The target is a CRM domain-containing protein from the FCB group.

Target sequence: MSDLTSKQRAHLRGLAHPLKPTVHIGKEGVTDAAVDNLLETLAGSELVKVRVLEAAPQSAKATAHALAAKVADAVVIQVMGRNVTLYRPDPDEPEIRLPR

Starting nanobody, numbered sequentially like the target: QVQLVESGGGSVQAGGSLRLSCAASGTRYPFRVMGWFRQAPGKEREGVAALRTKKGTTYYADSVKGRFTVSLDNAKNTVYLQMNSLKPEDTALYYCAATFDTLRDELEPSEYRYWGQGTQVTVSA

Backbone model:
């Protein structure tokens, strides 16, 4: 896992601010199906916002770490309220350019 | 539910050709990588050919280079394996595999999340 600088993380948080959640974690928590859904969503976008519903068995922070542990190269960029932002760069055709 | 369905297997004489197809369904986005793997009785599953769907880059095992060609029809969400100059050593159960993950080795079976049931290829001397 490559480390992101503070500047790079701030850039990604700015990009994530207007995003709507496209993955939801509910009462079943972080299941294999939830991980598969996240992986497919990440195939379409390097930044994904996940909504952790009130029914979820774990906190947004714990959920964020569980998801990142199950998705290679995914990085938790932000946990804000019940929203979790994950970043996974496309190694072949990066869409997001990180500042140096 | 993601499904991969292989077809086109069968029996041929050495030197013959077969074309395998793998139709993918149940996805919202294209896979990042699709590949073909094979397993002969008593052997471990091994990578045969793979294709990165976005750039179209292809990868082949040394044993099949120049004889096998992997290709993709995006419109049909189907990957093909054209197998020419077949040898008895190519006899195996052939699997289609795919993933949304980033990969380090496109021919490594453990890096793929989705698998078909396989189609048998038998090459007679």
């Amino acid at each position: 896992m490559s480390d992101l600088t503070s500047k790079q993380r701030a850039h990604l948080r700015g990009l994530a601010h207007p995003l709507k959640p496209t993955v939801h974690i509910g009462k079943e928590g972080v299941t294999d199906a939830a991980v598969d859904n996240l992986l497919e969503t990440l195939a379409g976008s390097e930044l994904v916002k996940v909504r952790v519903l009130e029914a979820a068995p774990q906190s947004a922070k714990a959920t964020a770490h569980a998801l990142a542990a199950k998705v290679a190269d995914a990085v938790v960029i932000q946990v804000m309220g019940r929203n979790v932002t994950l970043y996974r760069p496309d190694p072949d055709e990066p869409e997001i350019r990180l500042p140096r | 539910q993601v499904q991969l369905v292989e077809s086109g297997g069968g029996s041929v004489q050495a030197g013959g050709s077969l074309r395998l197809s793998c139709a993918a369904s149940g996805t919202r986005y294209p896979f990042r990588v699709m590949g073909w793997f094979r397993q002969a009785p008593g052997k471990e599953r091994e990578g045969v050919a793979a294709l990165r769907t976005k750039k179209g880059t292809t990868y082949y095992a040394d044993s099949v280079k120049g004889r096998f060609t992997v290709s993709l029809d995006n419109a049909k969400n189907t990957v093909y394996l054209q197998m020419n100059s077949l040898k008895p050593e190519d006899t195996a159960l052939y699997y289609c595999a795919a993933t949304f993950d980033t990969l380090r080795d496109e021919l490594e079976p453990s890096e793929y999340r989705y698998w078909g049931q396989g189609t048998q290829v038998t090459v007679s001397a």

All structures and binding effects described here come from computation, not measurement.

## Trial 1: P30→D and F100→Q

In the binder, P30 grazes target A43, while F100 rests against L39, E40 and A43 and makes a backbone hydrogen bond to R88. Together, P30→D and F100→Q are expected to weaken binding greatly, and no reliable complex emerges. Losing the ring or adding an acid near E40 could each be responsible.

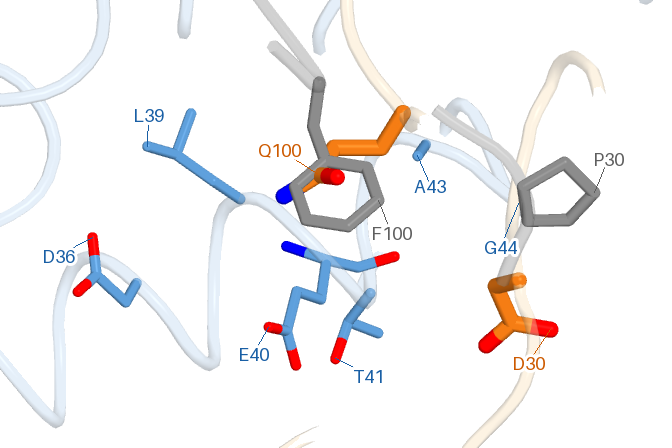
P30→D and F100→Q near target L39, E40 and A43, with old side chains gray, new ones orange and target residues blue, as in all close-ups. Each close-up shows one of several predicted models, with close polar atoms joined by dashes; the discussion ignores those that don't recur across predictions.

## Trial 2: R28→T

Binder R28, in CDR1, hydrogen-bonds to target N37 and T41 and holds E40 through packing, a salt bridge and a backbone hydrogen bond. R28→T is predicted to be detrimental, leaving the binding mode uncertain. Threonine probably lacks the reach and charge to engage all three partners.

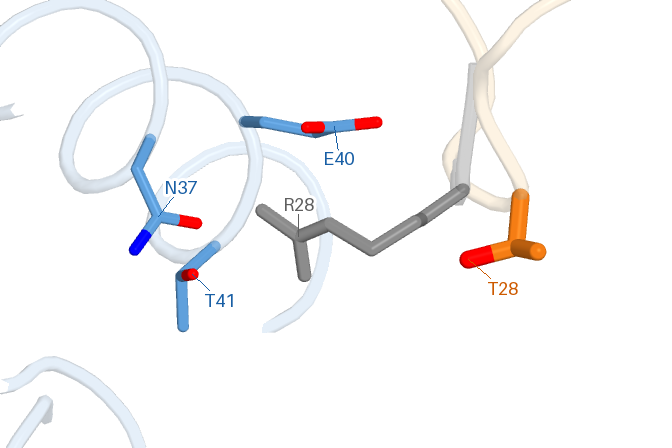
R28→T beside target N37, E40 and T41.

## Trial 3: D101→A

Binder D101, in CDR3, lies against target L39 and forms a salt bridge with R88. With D101→A installed, the nanobody is modelled as an inferior binder, with no dependable placement. The carboxylate may be needed to offset R88 on an otherwise largely acidic surface.

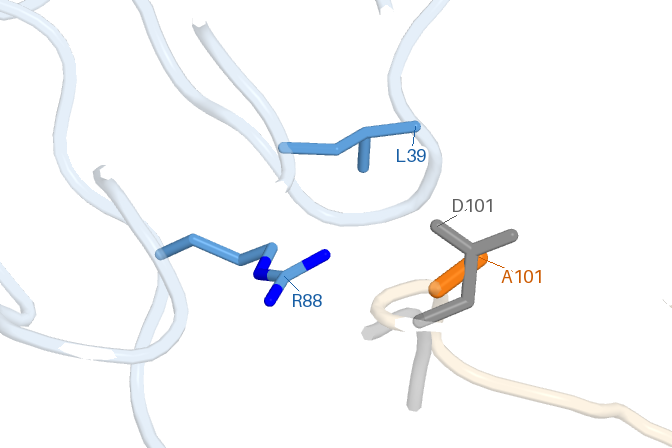
D101→A with target L39 and R88.

## Trial 4: R28→N and Y114→K

Binder R28 ties together target N37, E40 and T41, whereas Y114 only brushes D36. Combining R28→N with Y114→K reduces predicted affinity, and the complex is poorly defined. Asparagine is short and neutral, so the likely cost echoes that of threonine, though the lysine may contribute.

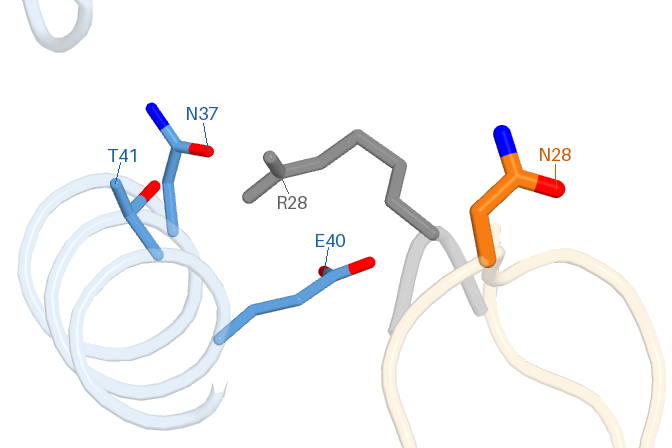
R28→N beside target N37, E40 and T41.

## Trial 5: Y29→D and R52→G

Binder Y29 lies over target E40, T41 and G44, with a backbone hydrogen bond to E40; R52, in CDR2, pairs with D92. With Y29→D and R52→G in place, the binder is predicted to bind far worse and finds no convincing position. Both mutations strip away bulk and make the binder more negative opposite target acids, so neither can be singled out.

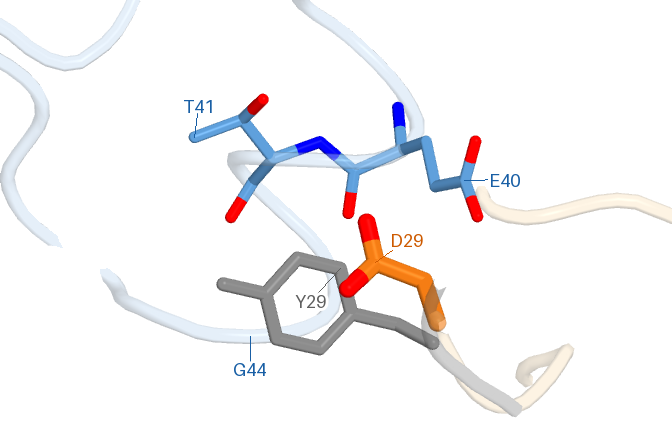
Y29→D near target E40, T41 and G44, with the variant laid onto the parent's pose.

## Trial 6: K55→R and F100→Y

Binder K55 leans on target D92 and E93, and F100 covers L39, E40 and A43. Set against the parent, the variant with K55→R and F100→Y is about equal in computed binding, and it is not kept. R55 forms a salt bridge with D92, while Y100 retains the ring's packing and adds a hydrogen bond to E40. These extra polar contacts may only repay the cost of displacing water.

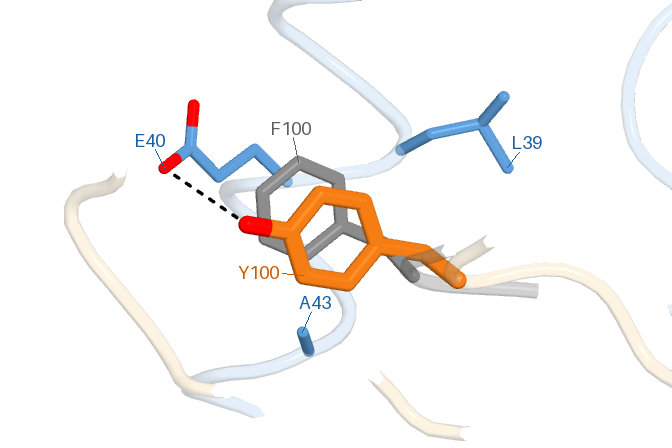
F100→Y against target L39, E40 and A43.

## Trial 7: T27→N and Y29→K

Binder T27 skims target E40, and Y29 spans E40, T41 and G44. T27→N with Y29→K is expected to leave binding much as it is, so the parent stays. N27 remains peripheral, and K29 keeps the contacts with E40 but gives up T41 and G44. A positive charge near E40 may compensate for the smaller footprint.

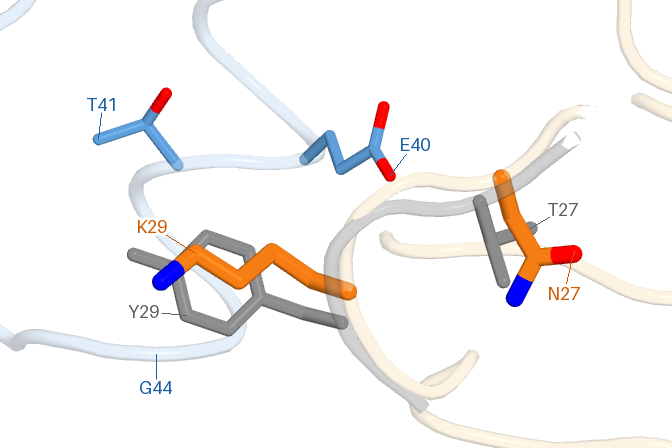
T27→N and Y29→K near target E40, T41 and G44.

## Trial 8: K54→D

Binder K54 makes a salt bridge with target D90 and touches E93. K54→D is predicted to be severely detrimental, yielding no trustworthy complex. The reversal puts a carboxylate beside a loop carrying D90, D92 and E93, where repulsion is the likely result.

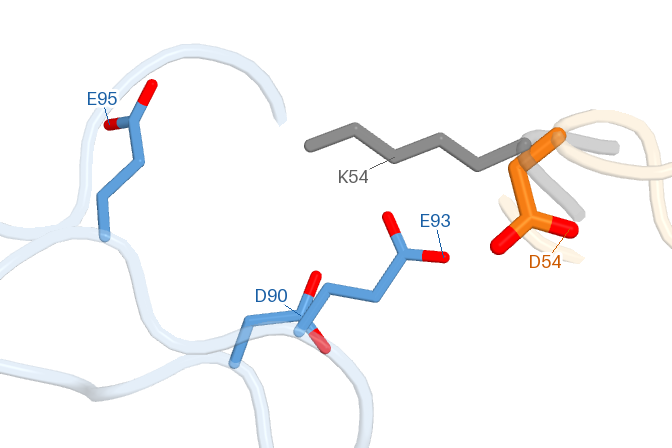
K54→D facing target D90, E93 and E95.

## Trial 9: V33→T and T102→F

Binder V33 has no consistent target contact, while T102 hydrogen-bonds to target D73 and touches P91. With V33→T and T102→F installed, the nanobody is modelled as a far superior binder and becomes the parent.

F102 spreads across D73, R88, P89, D90 and P91, and T33 remains out of contact. Elsewhere, binder R113 gains a hydrogen bond to the backbone of target K70, and K54 lets go of D90. Prolines offer good nonpolar surface to an aromatic ring, making F102 the likelier source of the gain, but neither mutation is tested alone.

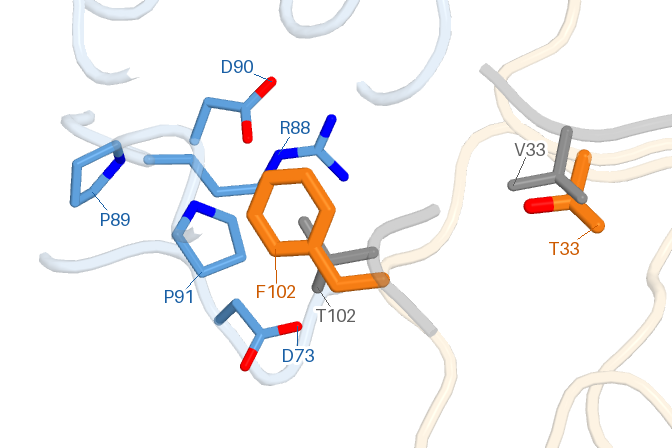
V33→T and T102→F, with target D73, R88, P89, D90 and P91.

## Trial 10: Y29→L

In the new parent, binder Y29 contacts target E40 and G44. The Y29→L substitution lowers predicted affinity. L29 holds on to E40 but misses G44, and R113 loses its bond to K70, although several salt bridges form elsewhere. Leucine seems to offer neither tyrosine's coverage nor lysine's compensating charge.

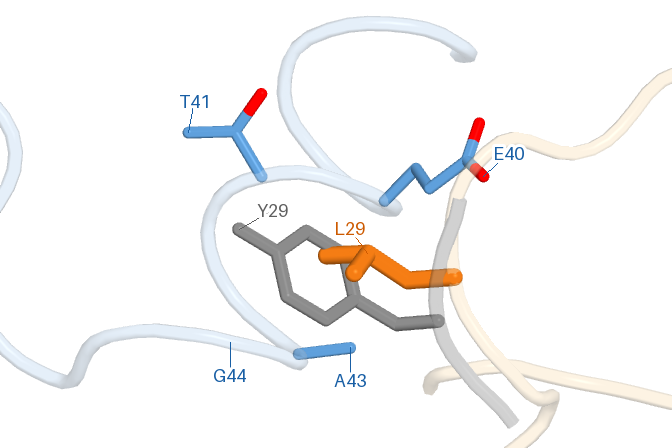
Y29→L near target E40, T41, A43 and G44.

## Trial 11: R28→Q and Y114→F

Binder R28 still engages target N37, E40 and T41, and Y114 now rests on D36. With R28→Q and Y114→F in place, the binder is expected to bind much worse, and its placement is unresolved. Glutamine is longer than threonine or asparagine but equally uncharged, suggesting that the guanidinium group matters. Removing the hydroxyl of Y114 may add to the loss.

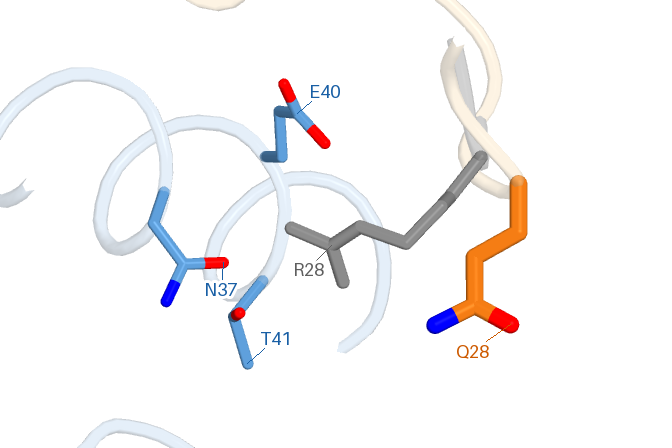
R28→Q beside target N37, E40 and T41.

## Trial 12: R32→K

Binder R32 forms salt bridges with target D90 and D92. Compared with the parent, the R32→K variant is inferior in computed binding. K32 turns to A43, touching it and hydrogen-bonding to its backbone, while F102 slips off D73 and P89. Charge alone is apparently insufficient: arginine's broad, forked tip is better suited to spanning two carboxylates.

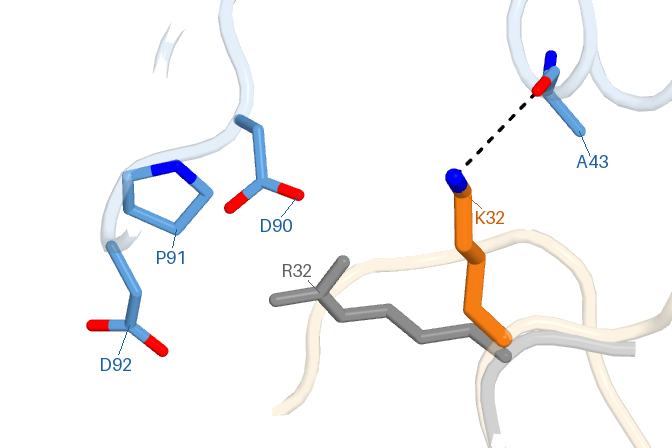
R32→K among target A43, D90, P91 and D92.

## Trial 13: R113→W

Binder R113 lies against target L39 and hydrogen-bonds to the backbone of K70. R113→W is expected to weaken binding sharply. W113 keeps the L39 contact but loses the hydrogen bond, and the CDR2 salt bridges rearrange. A rigid, neutral indole probably cannot replace a flexible cation that can reach a backbone carbonyl.

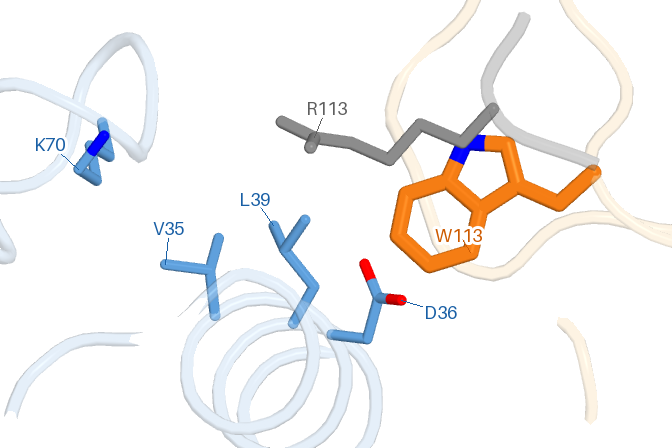
R113→W near target V35, D36, L39 and K70.

## Trial 14: R52→W

Binder R52 forms a salt bridge with target D92. R52→W is predicted to be roughly neutral and is not carried forward. W52 packs against D92, and binder K55 picks up a salt bridge with E93. With other cations nearby, this particular ion pair appears replaceable, at least by a large side chain.

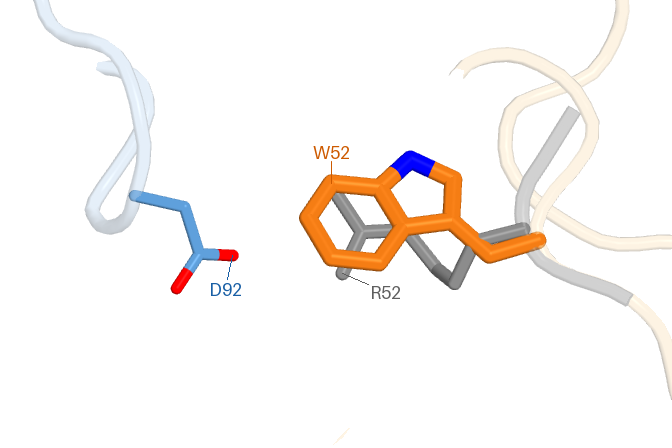
R52→W beside target D92.

## Trial 15: F100→W

Binder F100 sits on the helical patch formed by target L39, E40 and A43. With F100→W installed, the nanobody is modelled as a superior binder and becomes the parent. W100 covers the same residues and restores the backbone hydrogen bond to R88 seen in the starting design. The larger ring probably buries more of the patch than phenylalanine or tyrosine can.

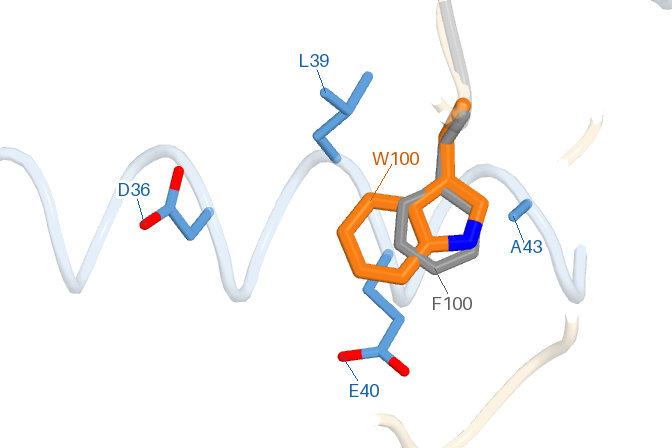
F100→W against target D36, L39, E40 and A43.

## Trial 16: D101→F

Binder D101 now makes only glancing contact with target L39 and R88. The D101→F substitution greatly reduces predicted affinity. F101 finds L39, V71 and A72, but neighbouring F102 loses D73 and R88, and R32 loses its bridge to D92. The ring seems to gain its contacts at the expense of the surrounding fit. Since alanine also fares poorly, the aspartate itself probably matters, perhaps by shaping the loop or balancing R88.

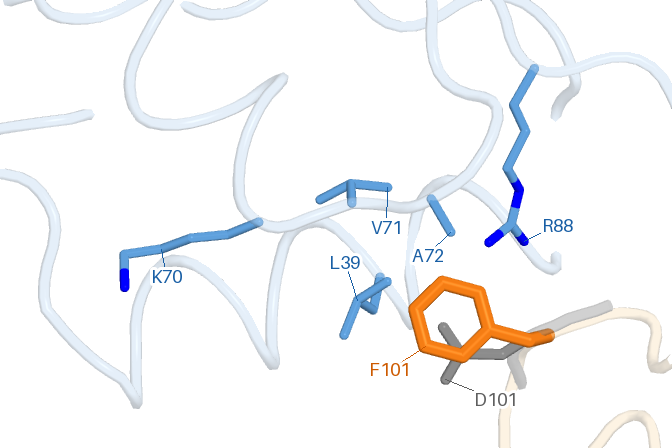
D101→F among target L39, K70, V71, A72 and R88.

## Trial 17: W100→D

Binder W100 covers target L39, E40 and A43 and bonds to R88 through its backbone. With W100→D in place, the binder is expected to bind far worse, and no credible complex forms. Aspartate would leave the nonpolar patch uncovered and bring a like charge up to E40.

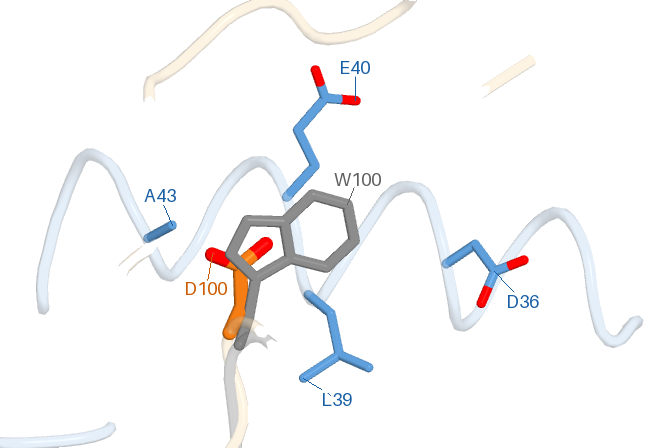
W100→D near target D36, L39, E40 and A43.

## Trial 18: Y29→R

Binder Y29 touches target E40 and G44, with its backbone bonded to E40. Set against the parent, the Y29→R variant is superior in computed binding and takes its place. R29 preserves those contacts and adds A43. It forms no salt bridge, but probably combines broad coverage with attraction to the acidic surface, whereas tyrosine and lysine each supply only one of the two.

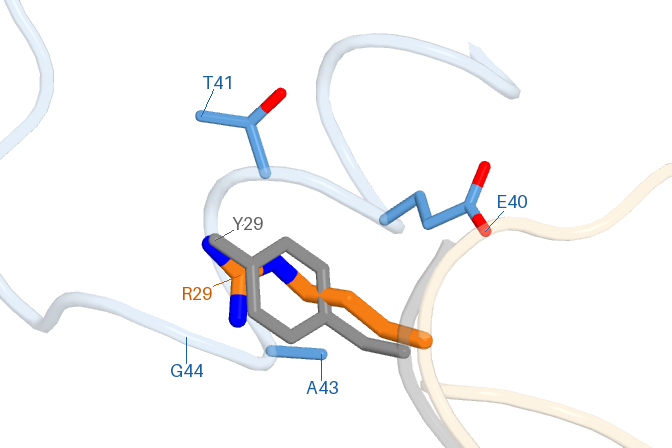
Y29→R along target E40, T41, A43 and G44.

## Trial 19: K55→L

Binder K55 forms a salt bridge with target E93. K55→L is expected to leave binding essentially unchanged, and the parent is retained. L55 scarcely reaches E93, but binder K54 now lies against that residue, which may explain why the lost bridge costs so little.

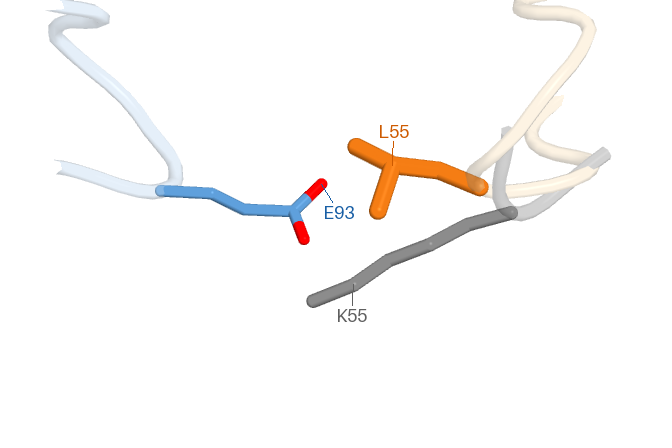
K55→L beside target E93.

## The resulting design

The best design is the one from trial 18, carrying Y29→R, V33→T, F100→W and T102→F. Its interface is modelled with confidence, and it is predicted to bind far better than the starting nanobody.

Final sequence: QVQLVESGGGSVQAGGSLRLSCAASGTRRPFRTMGWFRQAPGKEREGVAALRTKKGTTYYADSVKGRFTVSLDNAKNTVYLQMNSLKPEDTALYYCAATWDFLRDELEPSEYRYWGQGTQVTVSA

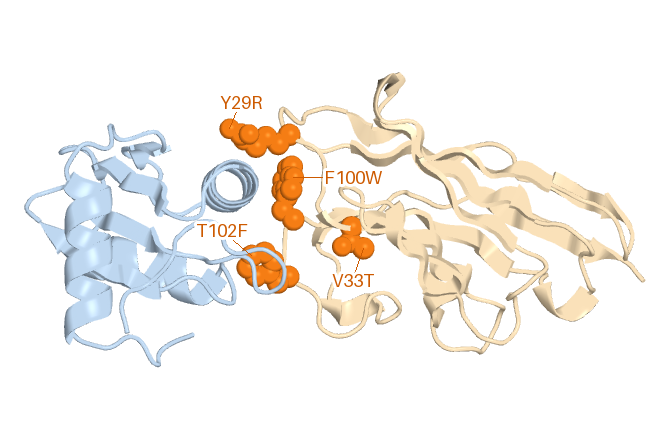
The final complex, with the target pale blue, the binder pale orange and the side chains that differ from the start as orange spheres.

## What the target wants

The predictions favor two aromatic anchors in the binder's CDR3. Tryptophan does best of those tried at position 100, over target L39, E40 and A43. Phenylalanine at 102 covers D73 and the R88–P91 loop, though its benefit is seen only together with V33→T. Between the anchors, position 101 should remain aspartate.

Around them, the predictions favor arginine at four binder positions: 28 for target N37, E40 and T41; 29 for E40, A43 and G44; 32 for D90 and D92; and 113 for L39 and the K70 backbone. In CDR2, lysine at 54 suits the acidic loop, while 52 tolerates tryptophan and 55 tolerates leucine.

The changes to avoid are acids at binder positions 54 and 100, neutral replacements for R28, leucine at 29, lysine at 32, and aromatic bulk at 101 or 113. Added contacts are not enough in themselves: the predicted gains come with side chains that cover more of the target while the main anchors stay in place.